# Nanobody swaps against a DUF488 family protein

Target, a bacterial DUF488 family protein: MRRPPGIRVKRAEDPPAADDGIRFLVDRNWPRHLRQEAISVDGWLRDLAPSAALWRRFKDRPDRWGEFLTRYFAELDAKRRLWWPLAQAARKERVTLLYSTRDPLHNCAVALRQYLFAKLSSPGFLYRNSAKN

Starting nanobody, numbered sequentially along the chain: EVQLVESGGGLVQAGGSLGLSCSASGLILRFLTTGWYRQAPGKQREFVARITYAGDISYADTVKGRFTISRDNAKNTVYLQMNSLKPEDTAVYYCSSTKTPGTDYWGQGTLVTVSS

A model of the two together, with the target as the first chain:
Amino acid sequence: MRRPPGIRVKRAEDPPAADDGIRFLVDRNWPRHLRQEAISVDGWLRDLAPSAALWRRFKDRPDRWGEFLTRYFAELDAKRRLWWPLAQAARKERVTLLYSTRDPLHNCAVALRQYLFAKLSSPGFLYRNSAKN
Amino acid sequence: EVQLVESGGGLVQAGGSLGLSCSASGLILRFLTTGWYRQAPGKQREFVARITYAGDISYADTVKGRFTISRDNAKNTVYLQMNSLKPEDTAVYYCSSTKTPGTDYWGQGTLVTVSS
Repeated sequence: MRRPPGIRVKRAEDPPAADDGIRFLVDRNWPRHLRQEAISVDGWLRDLAPSAALWRRFKDRPDRWGEFLTRYFAELDAKRRLWWPLAQAARKERVTLLYSTRDPLHNCAVALRQYLFAKLSSPGFLYRNSAKN
Repeated sequence: EVQLVESGGGLVQAGGSLGLSCSASGLILRFLTTGWYRQAPGKQREFVARITYAGDISYADTVKGRFTISRDNAKNTVYLQMNSLKPEDTAVYYCSSTKTPGTDYWGQGTLVTVSS
């Protein structure tokens, strides 16, 4: 547990790297153009993606990124049982979050990484959660 | 290489119990939906039990209350505990895991025979 959390973000179409670790697609819908052979994933984090309503409201609106993050993080706060195992995995090895949308800077993988990194870096996170078996 | 390997099958008397295991390599089961299916001779393969990434568990009506699915993340293994077995439970039991849409991985199966 002495290494910093290793959460990488990549475009799903980019070639896998040997050091990508555990690879997850972070989209609500599986893009039709992505085949399993074209990407290698260990899982699909569909339920951690922004809600359809939220994504519809903010997709293609990088000018409203701050508002998106505020609302998306509120959704994630209610989904600890879904992101907690991912955060624990990121403490032990590299986790790579894949996105398939157009904007490389304003997408759900970037947002999820920011959320998880904040949670992993919080001293209260480690203290509060260490009592759970 | 992805591999699912079932074990624990065998012959058991009606009313008895048997535990099945499904071990995986090339898959991280804790992040996937994994389930048990069975196929009796001359019949279609049928759903038995499933556990999702989030830990949600489902059973077929025919086994509910008698079978229990569980997962050990440290061993990358999914289990099926079968109690109160009936001759109708005789089948080849398969482990299956879904990684991406349209891509299911299957083990080779383990035979369970329940004698009357």

All structures and the effects of all swaps are computed predictions, not measurements.

## Round 1: P101F

The starting design is the reference. Its P101, in CDR3, rests against target W30 and W44. My comment on P101F: it seems to hurt predicted binding badly.

The variant has no reliable placement on the target. A phenyl ring may be too bulky here, or may reshape the loop. P101 stays.

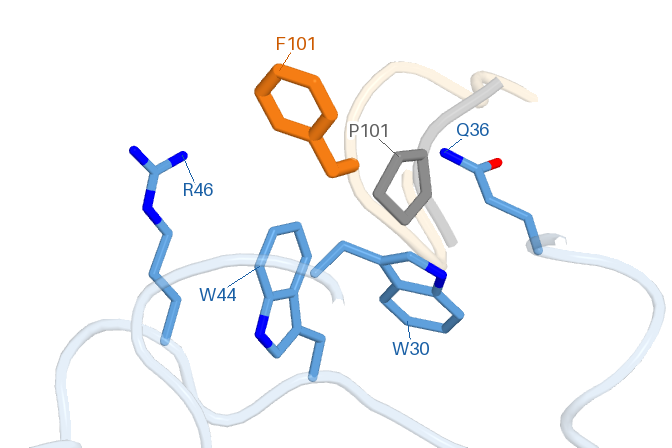
P101F near target W30, Q36 and W44, with the old side chain gray, the new one orange and target residues blue. These views use one predicted model apiece and draw its polar contacts as dashes; the text counts only contacts that most of the models share.

## Round 2: I28P, L32M, T100L

In CDR1, I28 contacts target I22 and D42, while L32 grazes target D42 and G43. In CDR3, T100 lies against target W30 and hydrogen-bonds to target Q36. Here's what these swaps do: they sharply lower predicted affinity.

The modelled complex is too uncertain for contacts to explain the loss, and none of the swaps is kept.

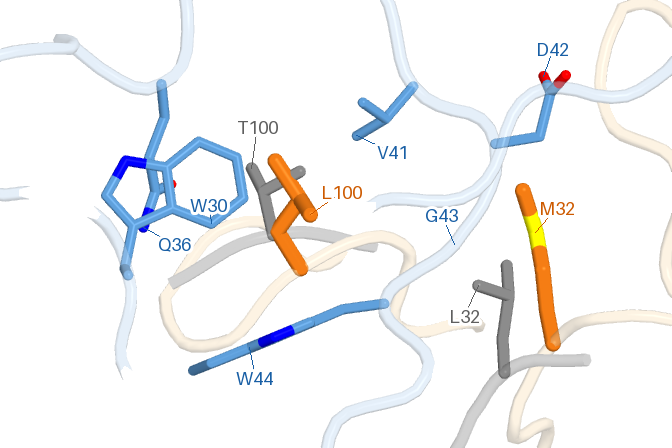
T100L and L32M beside target W30, Q36, D42 and G43.

## Round 3: G55P, T100A, T103Q

G55, in CDR2, has no stable contact. Binder T100 and T103 both hydrogen-bond to target Q36, and T100 also meets target W30. The way I see it, this trio is a gain for predicted binding.

P55 brushes target R81, A100 retains the W30 contact, and Q103 bonds to the Q36 backbone. The hydrogen bond from position 100 disappears, as does one from binder A54's backbone to R81. Proline may stiffen CDR2, or alanine may fit more easily beside W30, but the credit cannot be divided. All three enter the reference.

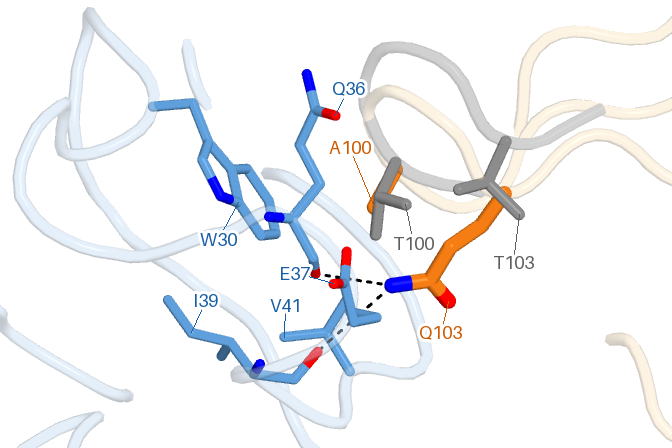
T100A and T103Q with target W30, Q36 and V41.

## Round 4: F31L, Y53K

F31, in CDR1, sits against target F24 and P85. Y53, in CDR2, contacts target L45, L82 and P85 and hydrogen-bonds to the L82 backbone. My note on this pair: it seems to do heavy damage to predicted binding.

No dependable complex emerges. Removing both rings probably leaves this hydrophobic surface poorly covered, and lysine brings a charge close to leucines. The reference holds.

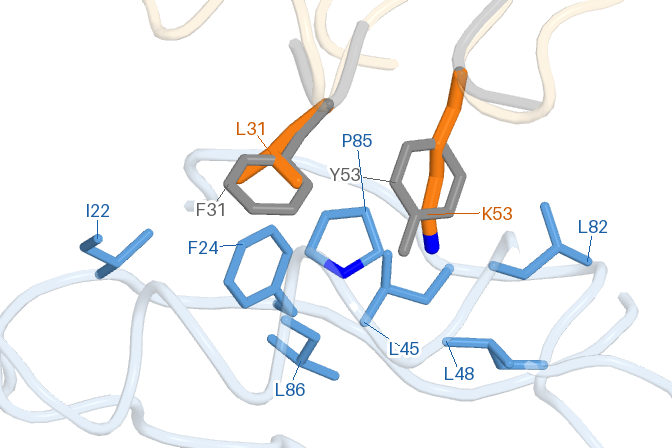
F31L and Y53K, laid onto the earlier design's pose, with target F24, L45, L82 and P85.

## Round 5: F31W

Binder F31, which touches target F24 and P85, now changes alone. Here's what F31W does to this binder: it raises predicted affinity.

W31 keeps both partners and reaches L86 and A89 on a target helix. The larger indole likely covers more of this nonpolar patch. Elsewhere, binder D56 gains a salt bridge with target R81, while binder I28 leaves target I22. W31 is carried forward.

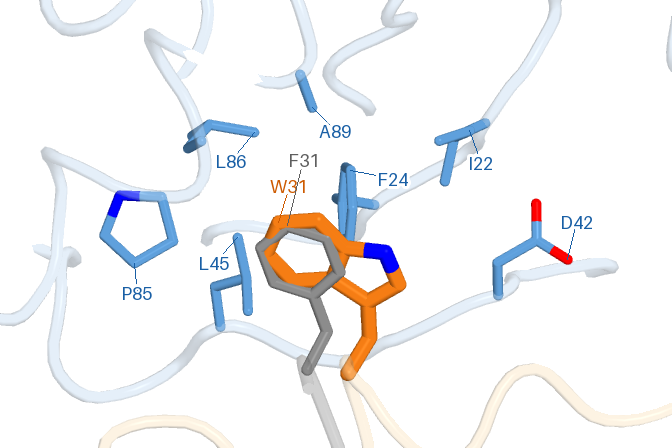
F31W among target F24, P85, L86 and A89.

## Round 6: K99L

K99, in CDR3, lies along target V41 and D42 and hydrogen-bonds to the V41 backbone. As I read it, K99L is a loss for predicted binding.

L99 meets target W30, A38 and G43 instead. Binder W31 and A100 gain packing, but binder P101 loses target W30 and Q103 loses target Q36. Leucine's side chain cannot donate a hydrogen bond, and the new packing apparently fails to compensate for the disturbed loop. K99 stays.

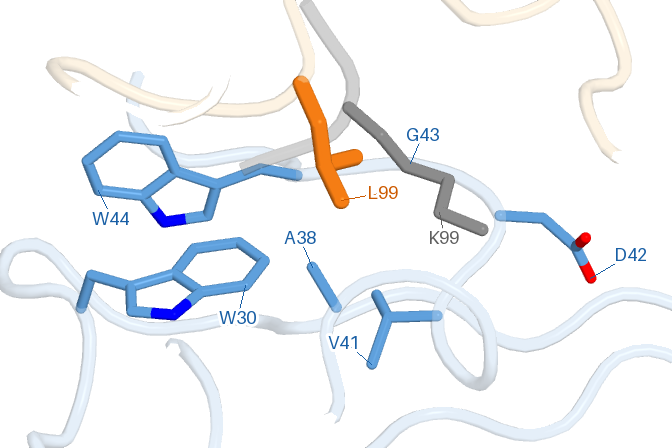
K99L beside target W30, A38, V41, D42 and G43.

## Round 7: L32A, Y53R, A100P

Binder L32 skims target D42 and G43, and A100 touches target W30. Binder Y53 contacts target L45 and L82, bonding to the latter's backbone. My comment on these swaps: they seem to hurt predicted binding.

A32 has no lasting contact. R53 keeps the backbone bond and forms a salt bridge with target D47, but stops packing against L82. P100 adds target V41, G43 and W44, while binder K99 loses V41 and P101 loses W44. The new contacts may simply displace more useful ones. The reference is unchanged.

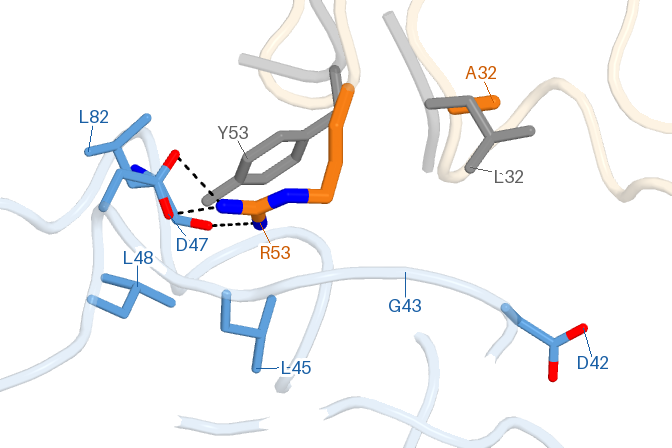
Y53R and L32A with target D42, G43, L45, D47 and L82.

## Round 8: W31F, P55G, K99L

Binder W31 covers target F24, P85, L86 and A89. In the current reference, P55's backbone bonds to target R81, and K99 bonds to the backbone of target V41. Here's what the combination does: it greatly lowers expected affinity.

The binder cannot be placed with confidence. The loss fits rounds 5 and 6, which favor tryptophan at 31 and lysine at 99, and it leaves the effect of P55G unknown. All three are dropped.

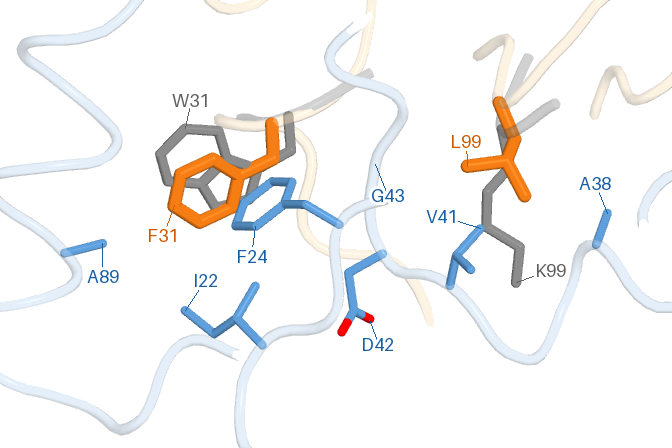
W31F and K99L near target F24, V41, D42 and A89.

## Round 9: Y53L, D56K

Binder Y53 rests on target L45 and L82 and bonds to the L82 backbone, while D56 pairs with target R81. To my eye, this pair is a large loss for predicted binding.

L53 only grazes the target, K56 finds no steady partner, and binder K99 loses its bond to target V41. Leucine lacks tyrosine's reach and hydroxyl, and R81 may repel lysine. Either could explain the result, and neither is kept.

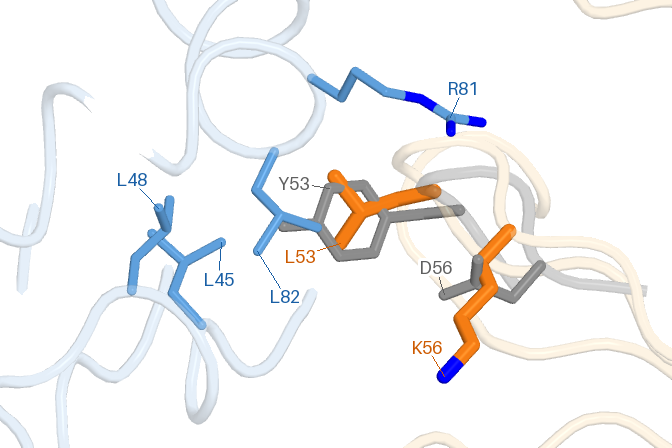
Y53L and D56K with target L45, L48, R81 and L82.

## Round 10: L32K, P101E

Binder L32 makes only glancing contact with target D42 and G43. Binder P101 lies against target W30 and W44, and its backbone bonds to target Q36. My note on these two: they seem to help predicted binding.

The binder shifts. K32 lies against D42 and bonds to the backbone of target V41, which binder K99 releases. E101 retains both tryptophan contacts and bonds to the W30 backbone. Binder W31 gains target I22 and Y53 gains target L86, while I28 loses target D42.

Long side chains with polar tips may suit these target loops because they can both pack and reach exposed backbone. The swaps are not separated here, and both join the reference.

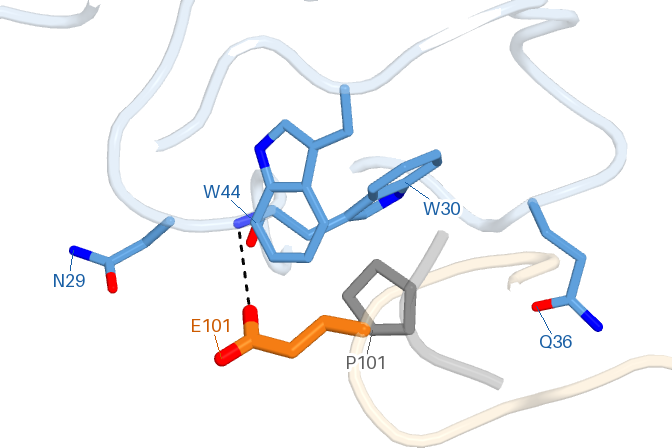
P101E beside target N29, W30, Q36 and W44.

## Round 11: D56R, A100I

Binder D56 forms the salt bridge with target R81, and A100 sits against target W30. Here's what this pair does: it cuts predicted affinity steeply.

There is no trustworthy pose to inspect. Arginine would face another positive charge, and branched isoleucine may crowd W30, but their shares are unknown. The reference stands.

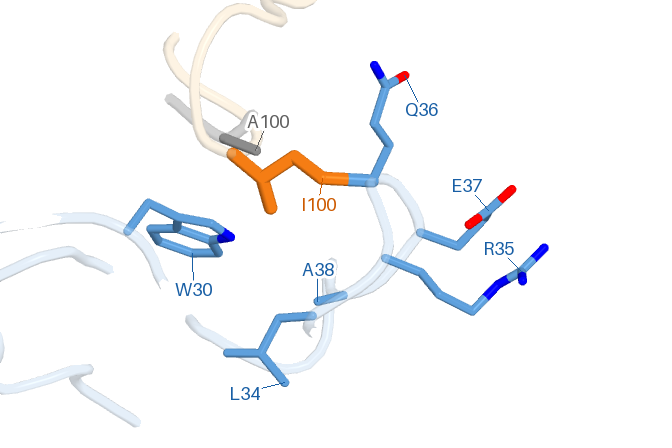
A100I near target W30, L34, Q36 and A38.

## Round 12: Y53F, D56F

Binder Y53 now contacts target L45, L82 and L86 and still bonds to the L82 backbone. Binder D56 pairs with target R81. The way I see it, these swaps are a major loss for modelled binding.

The placement becomes uncertain. Both new side chains lack polar groups, which suggests that nonpolar rings cannot replace the hydroxyl, the carboxylate or both. Y53 and D56 stay.

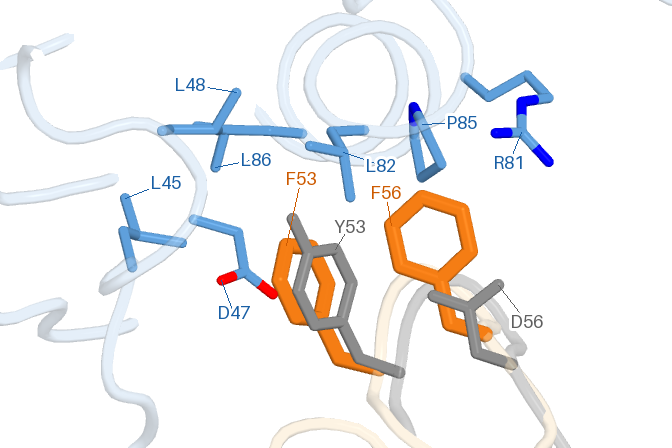
Y53F and D56F with target L45, R81, L82 and L86.

## Round 13: W31R, K32S

Binder W31 spans target I22, F24, P85, L86 and A89. Its neighbor K32 touches target D42 and bonds to the V41 backbone. My comment on this pair: it seems to hurt predicted binding severely.

No convincing arrangement is found. Arginine is probably a poor match for the hydrophobic patch, and serine may be too short to reach V41. Both are discarded.

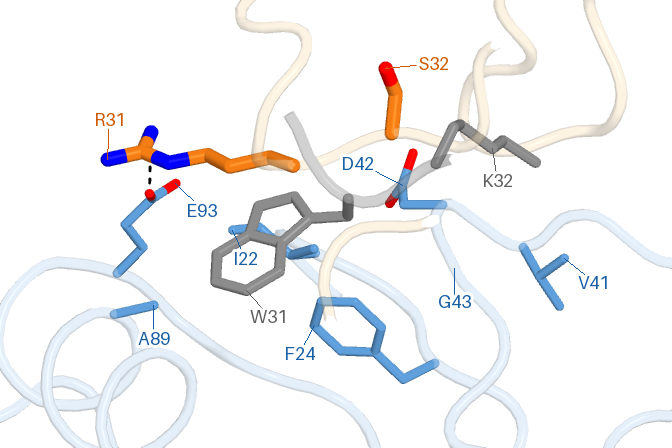
W31R and K32S near target I22, F24, V41, D42 and A89.

## Round 14: K32R, Y53H, Q103E

Binder K32 and Y53 bond to the backbones of target V41 and L82, respectively, while Q103 now only brushes target Q36. Here's what the three swaps do: they lower predicted affinity a great deal.

The complex is too uncertain to assign contacts. Histidine may fall short of the backbone that tyrosine reaches, though this round isolates no cause. The reference holds.

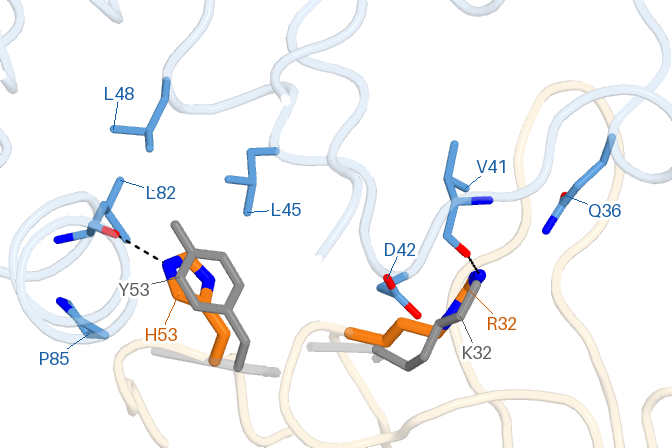
Y53H and K32R with target V41, D42, L45 and L82.

## Round 15: R30K, A54R, E101P

Binder R30 grazes target P85, and A54 lightly touches target R81, L82 and P85. Binder E101 contacts target W30 and W44 and bonds to the W30 backbone. As I read it, this set is a large loss for predicted binding.

K30 remains peripheral. R54 meets L82 and pairs with target D47, but sits near the like charge of R81. P101 keeps the packing without the hydrogen bond. Binder W31 also loses target I22 and A89, and Y53 loses its bond to target L82. Repulsion and the missing bonds plausibly outweigh the new salt bridge. Nothing is carried forward.

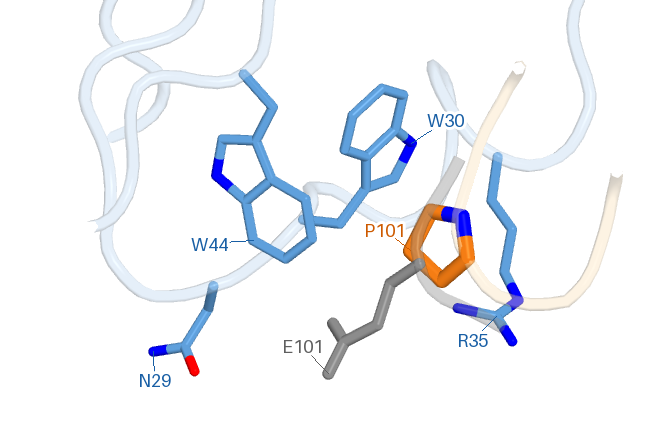
E101P beside target N29, W30, R35 and W44.

## Round 16: K32R

Binder K32 lies against target D42 and bonds to the backbone of target V41. My note on K32R: it seems not to matter for predicted binding.

R32 makes the same contacts, so either long, positive hydrogen-bond donor appears to serve. This points toward Y53H, Q103E or the combination as the trouble in round 14. The reference keeps K32.

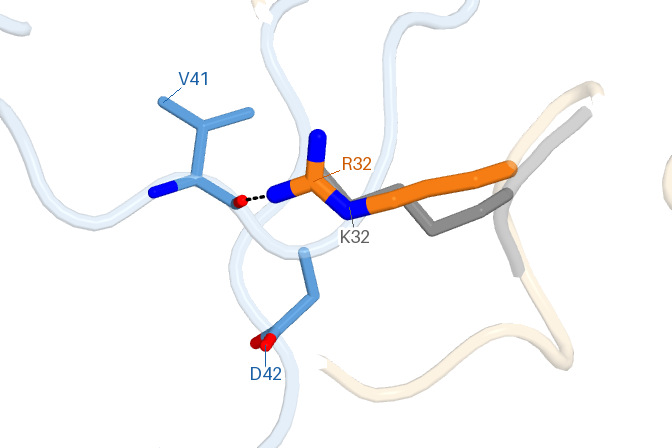
K32R with target V41 and D42.

## Round 17: Y53R, Q103L

Binder Y53 sits against target L45, L82 and L86 and bonds to the L82 backbone, while Q103 skims target Q36. Here's what these swaps do: they strongly reduce expected affinity.

No reliable pose results. Since Q103 makes so little contact, losing the tyrosine ring among the leucines is the likelier cause, though it is not isolated. Neither swap is kept.

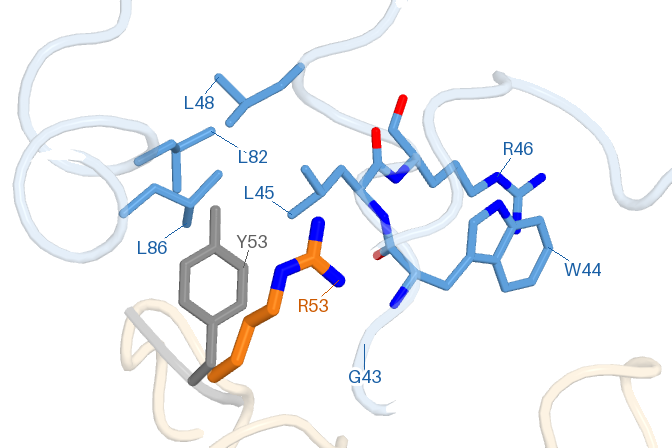
Y53R, laid onto the earlier design's pose, with target L45, L48, L82 and L86.

## The best design and what this target wants

The round 10 reference is the best overall, carrying F31W, L32K, G55P, T100A, P101E and T103Q. It is predicted to bind far better than the start, with a confidently modelled interface.

Final sequence: EVQLVESGGGLVQAGGSLGLSCSASGLILRWKTTGWYRQAPGKQREFVARITYAPDISYADTVKGRFTISRDNAKNTVYLQMNSLKPEDTAVYYCSSTKAEGQDYWGQGTLVTVSS

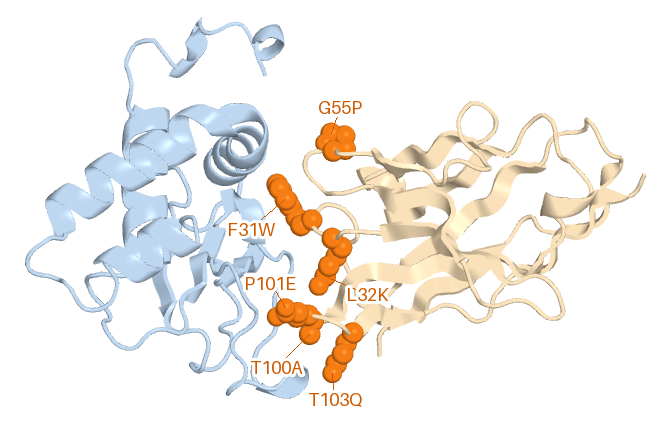
The whole final complex, with the target pale blue, the binder pale orange and side chains that differ from the start as orange spheres.

In CDR1, the predictions favor a large aromatic at 31 to cover target I22, F24, P85, L86 and A89. Tryptophan here is the only gain traced to a single swap. At 32, they favor lysine or arginine reaching the backbone of target V41.

In CDR2, they favor tyrosine at 53, with its ring against the target's leucines and its hydroxyl at the L82 backbone. Aspartate at 56 and the backbone of P55 engage target R81. Every variant replacing Y53 or D56 fares worse, although each carries more than one swap.

In CDR3, they favor small alanine at 100 against target W30, and glutamate at 101, which packs against target W30 and W44 and bonds to the W30 backbone. Both preferences come from combined swaps.

The predictions argue against phenylalanine at 101 and leucine at 99, each tested alone in an earlier reference. More tentatively, they disfavor larger side chains at 100, positive charges near target R81, and charged replacements for the aromatics at 31 and 53.